Student: The target is phosphoribosylglycinamide formyltransferase from Megamonas, possibly just one domain of it: MESVKDIKKVIIDICYQEGITRRDLIAVYNKKYNKNLLEQTFTKTLSNNNIKFNMLVDLLDSIGYTIDIRKKL

The starting design is an antibody Fv: VH: EVQLVQSGAEVKKPGESLKISCKGSGYSITDFAVGWVRQMPGKGLEWMGFINAGRSWINYAPSFQGQVTISADKSISTAYLQWSSLKASDTAMYYCARYIELTDDENQKSWGQGTLVTVSS VL: DIQMTQSPSSLSASVGDRVTITCRASQSIYDEVAWYQQKPGKAPKLLIYAADILASGVPSRFSGSGSGTDFTLTISSLQPEDFATYYCQQGEDHPFTFGQGTKVEIK

How does it sit?

Tutor: These structures and outcomes are all computed, with no assay behind them. Numbering runs sequentially along each chain. VH covers the target's stretch from Y16 to I20, hydrogen bonding to Q17 and E18. VL offers acidic side chains to target K8, R22 and R23, and aromatic ones near I12, T21 and E39.

Student: The first trial is VH Y99->I / VL E92->Y. Y99 packs against target Y16 and G19, while E92 pairs with target R23 but lies near E39. Is the variant predicted to hold on more tightly?

Tutor: Seemingly yes, by prediction, and it becomes the incumbent. VH I99 keeps the Y16 contact. VL Y92 packs against target R23 and E39 and hydrogen bonds to both, while VL E32 takes up a salt bridge with R23. Removing repulsion from E39 plausibly helps, though neither replacement is isolated.

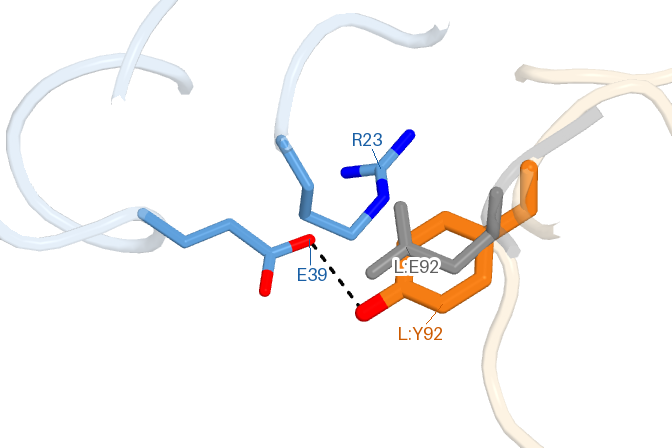
VL E92->Y beside target R23 and E39, with the old side chain gray, the new one orange and target residues blue. Throughout, dashed lines are the polar contacts of just the one model drawn; only those that persist from model to model count as bonds in the text.

Student: In VL Y49->F / I53->L, the tyrosine hydrogen bonds to target K9 and D13 and touches I12, and the isoleucine rests on K9. Would this be expected to raise or lower binding?

Tutor: Neither, most likely, so the incumbent stays. VL F49 packs against target K9 and I12, and VL L53 only grazes I12. The hydroxyl's bonds may be dispensable, or offset by new ones from VL Y30 and H94.

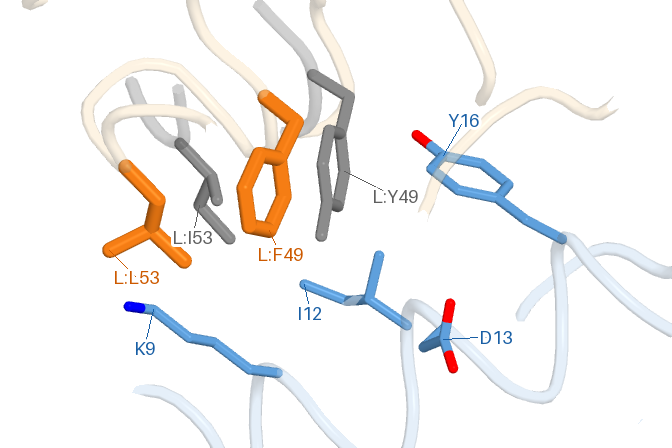
VL Y49->F / I53->L with target K9, I12, D13 and Y16.

Student: Consider VH A33->P / VL Y30->V. A33 bonds backbone to backbone with target Q17, and Y30 lies against target E39 and T43. Is the binder likely to get stickier?

Tutor: No, it is predicted to be far less sticky. VH P33 touches target Q17, E18 and G19, but proline has no amide hydrogen to donate, and hydrogen bonds from VH D31 and N52 also disappear. VL V30 hardly reaches T43. Either replacement could be responsible.

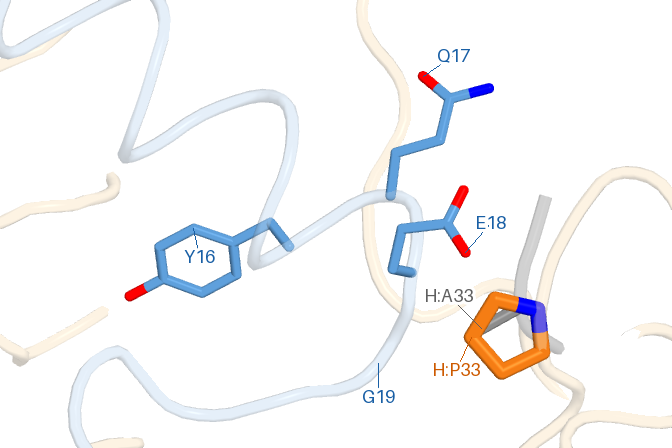
VH A33->P with target Y16, Q17, E18 and G19.

Student: VH R55 forms a salt bridge with target E18 and bonds to the I63 backbone. How does VH R55->K fare?

Tutor: About equally in the prediction, and the incumbent stands. Lysine keeps the salt bridge but loses the backbone bond, suggesting that the charge matters more.

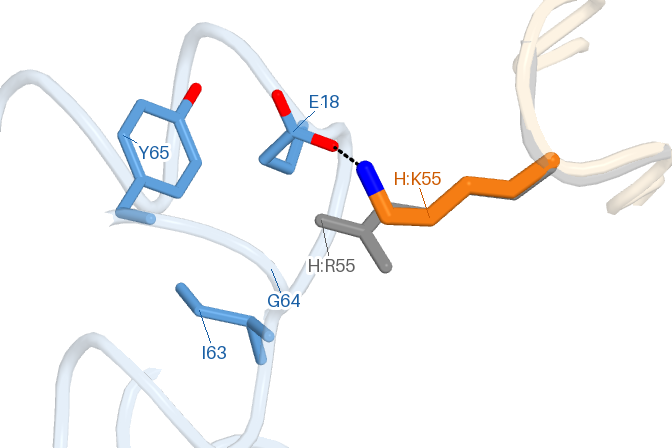
VH R55->K with target E18, I63, G64 and Y65.

Student: VH I99 and I100 both pack against target Y16. In what direction, if any, would VH I99->V / I100->F move predicted binding?

Tutor: Downward, as modelled. F100 still meets Y16, but V99 has no lasting target contact. Valine may be too short, or phenylalanine an awkward fit.

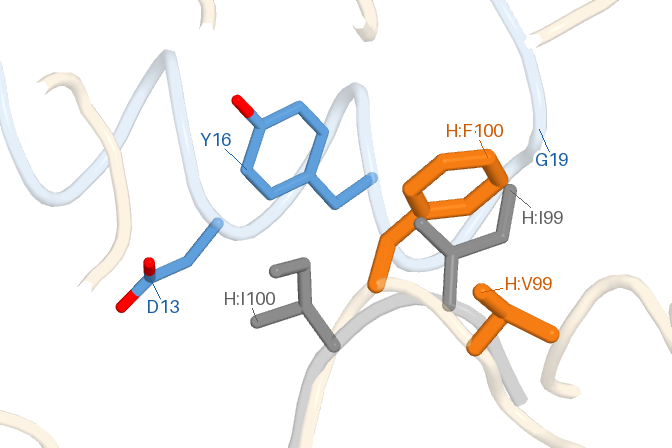
VH I99->V / I100->F with target D13, Y16 and G19.

Student: VL Y30->N / Y92->E replaces the tyrosine against target E39 and T43 and the one against R23 and E39. Is the modelled grip tighter?

Tutor: Seemingly not; the predicted grip loosens greatly, and the pose is too uncertain to assign contacts. Losing both rings around target E39 while returning an acid there is a plausible cause.

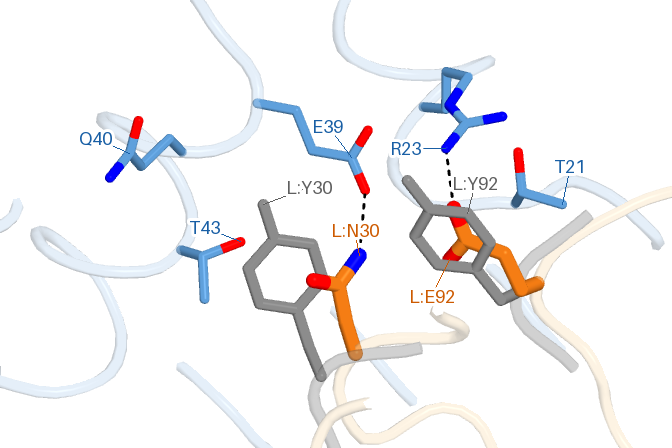
VL Y30->N / Y92->E with target T21, R23, E39, Q40 and T43.

Student: Next is VH N52->H / VL H94->L. N52 hydrogen bonds to the side chain and backbone of target E18, while H94 only brushes target G19 to T21 and D24. Is binding expected to rise or fall?

Tutor: It most likely falls, and by a lot. No reliable pose emerges. Histidine may be unable to reproduce asparagine's bonds, but the leucine could also contribute.

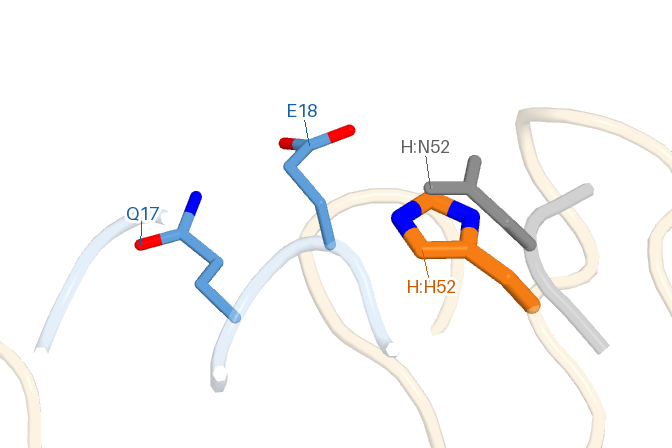
VH N52->H with target Q17 and E18.

Student: What about VL Y30->E alone, replacing the ring against target E39 and T43? Is that predicted to be stickier?

Tutor: No, likely less sticky. The glutamate touches and hydrogen bonds to T43, but brings negative charge close to E39. Lost aromatic packing, compounded by repulsion, probably explains it.

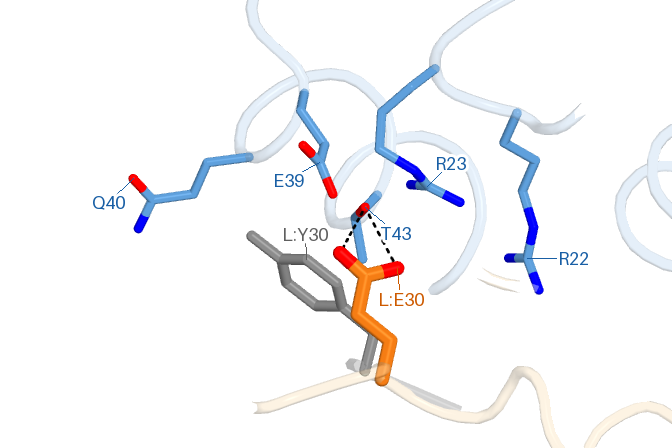
VL Y30->E with target R22, R23, E39, Q40 and T43.

Student: VL G91 makes only glancing contact with target Y16, T21 and R23. How does VL G91->L compare with the incumbent?

Tutor: It is predicted to fare better and is carried forward. Leucine packs against Y16, probably filling space that glycine leaves empty and burying more of the ring.

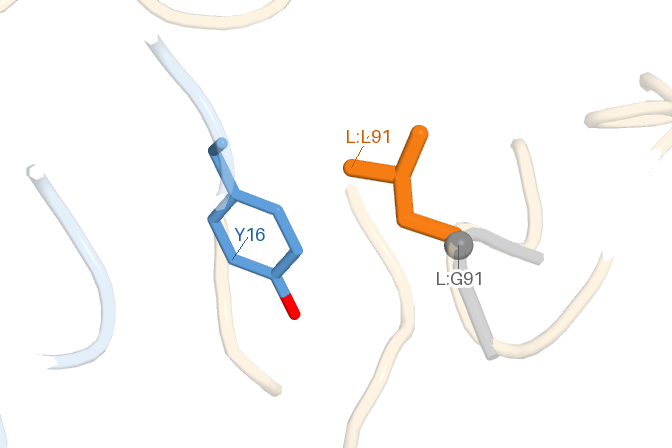
VL G91->L with target Y16.

Student: For VL Y49->R / F96->V, Y49 packs against target I12, D13 and Y16 and bonds to D13, and F96 rests on target T21. Which way would computed binding move?

Tutor: Sharply downward, by prediction. VL R49 forms a salt bridge with target D13 but sits near the positive K9, and VL V96 loses touch with the target. The ion pair apparently cannot compensate for two missing rings.

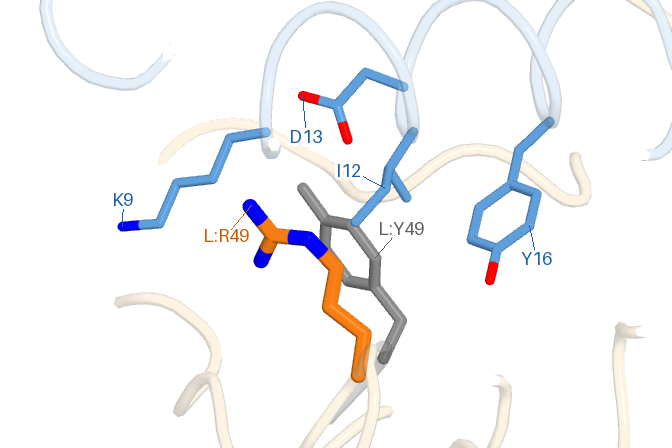
VL Y49->R with target K9, I12, D13 and Y16.

Student: VL Y30->K / Y49->R changes the tyrosine on target E39 and T43 and the one on I12, D13 and Y16. Is it expected to hold on more tightly?

Tutor: Seemingly not; the modelled grip is much looser. VL K30 pairs with target E39 and VL R49 with D13, but both rings' packing is gone, and VL Y92 stops packing against E39. Exposed salt bridges often gain little because water competes for the charges, which may apply here.

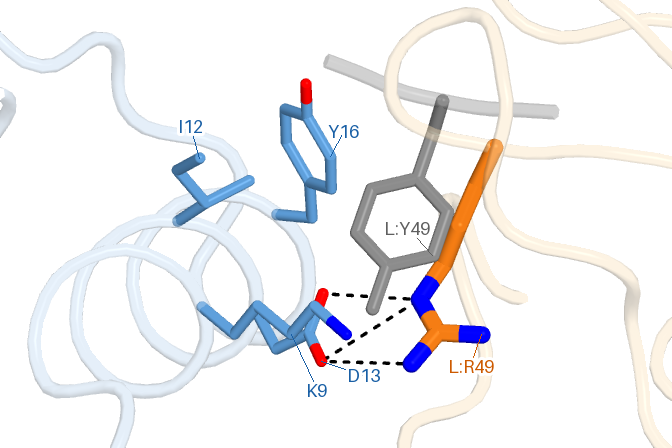
VL Y49->R with target K9, I12, D13 and Y16.

Student: Take VH D31->G / VL E32->D. D31 bonds to target Q17 through its backbone. E32 hydrogen bonds to target Y16 and forms salt bridges with R22 and R23. Is this predicted to raise or lower binding?

Tutor: Raise it, most likely, making this the incumbent. VH G31 keeps the backbone bond, which needs no side chain. VL D32 gives up R23, keeps R22, and now packs against Y16 as well as bonding to it. Nearby contacts shift both ways, so the fit may be snugger, but the credit cannot be divided.

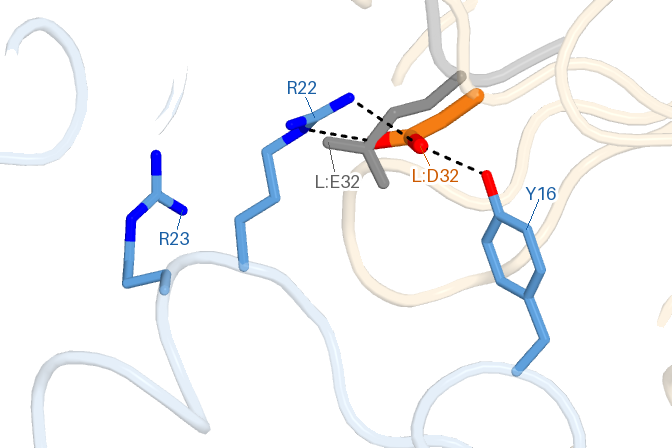
VL E32->D with target Y16, R22 and R23.

Student: In VH Q108->D / VL V33->L, neither original residue touches the target consistently. Is the binder likely to be stickier?

Tutor: No, likely unchanged, and the incumbent remains. The new residues also stay off the interface, which presumably explains it.

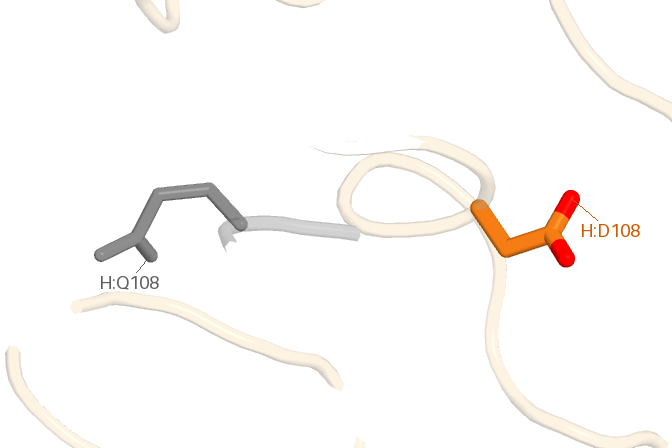
VH Q108->D, with the old binder laid onto the new pose and no target residue close enough to draw.

Student: VH N52->D / R55->Q replaces two partners of target E18: its hydrogen bond donor and its salt bridge, the latter also touching target I63. How does it fare?

Tutor: Far worse in the prediction, with no dependable pose. Presumably, setting an acid beside E18 while removing the positive charge turns attraction into repulsion.

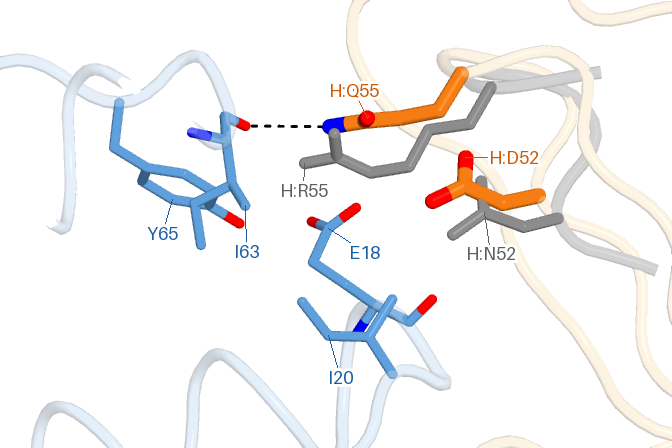
VH N52->D / R55->Q with target E18, I20, I63 and Y65.

Student: VL D93 forms a salt bridge with target R23. In what direction would VL D93->T move predicted binding?

Tutor: Downward, as computed. Threonine hydrogen bonds to R23 but is neutral. With VL D32 not reaching R23, this acid is probably its main charge partner.

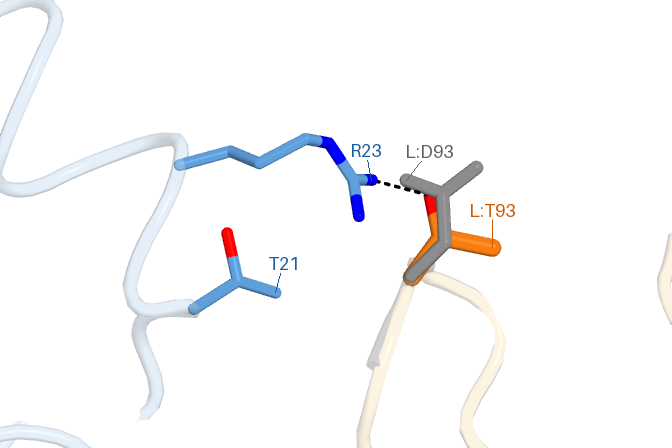
VL D93->T with target T21 and R23.

Student: Which design comes out best overall?

Tutor: The incumbent, carrying VH D31->G / Y99->I and VL E32->D / G91->L / E92->Y. It has a confidently modelled interface and is predicted to bind far better than the start: VH: EVQLVQSGAEVKKPGESLKISCKGSGYSITGFAVGWVRQMPGKGLEWMGFINAGRSWINYAPSFQGQVTISADKSISTAYLQWSSLKASDTAMYYCARIIELTDDENQKSWGQGTLVTVSS VL: DIQMTQSPSSLSASVGDRVTITCRASQSIYDDVAWYQQKPGKAPKLLIYAADILASGVPSRFSGSGSGTDFTLTISSLQPEDFATYYCQQLYDHPFTFGQGTKVEIK

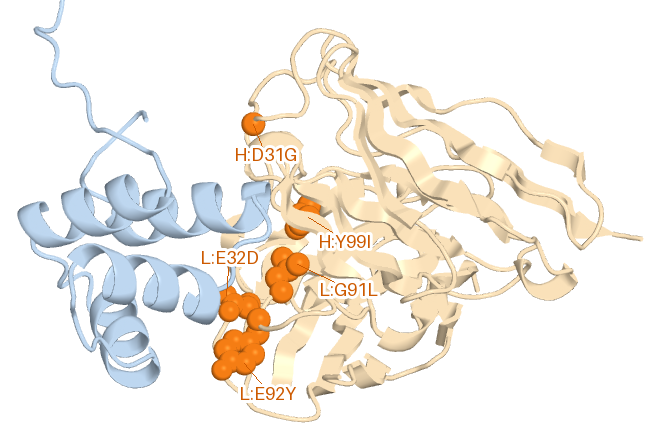
The final complex, with the target pale blue, the binder pale orange and side chains that differ from the start as orange spheres.

Student: What does this target want from a binder?

Tutor: The predictions favor hydrophobic packing around target Y16, from VH I99, VH I100 and VL L91. Target Q17 takes backbone bonds from VH 31 and 33, while E18 suits asparagine at VH 52 and a positive side chain at VH 55. Acids at VL 31, 32 and 93 match target K8, R22 and R23. Aromatic rings suit the rest: tyrosines at VL 30 and 92 around target E39, tyrosine or phenylalanine at VL 49 near K9 to D13, and VL F96 on T21.

The predictions disfavor acids beside target E18 or E39, trading those rings for charged or small side chains, and neutralizing VL D93. Proline at VH 33 is also suspect, although it, like many of these preferences, is seen only alongside another replacement.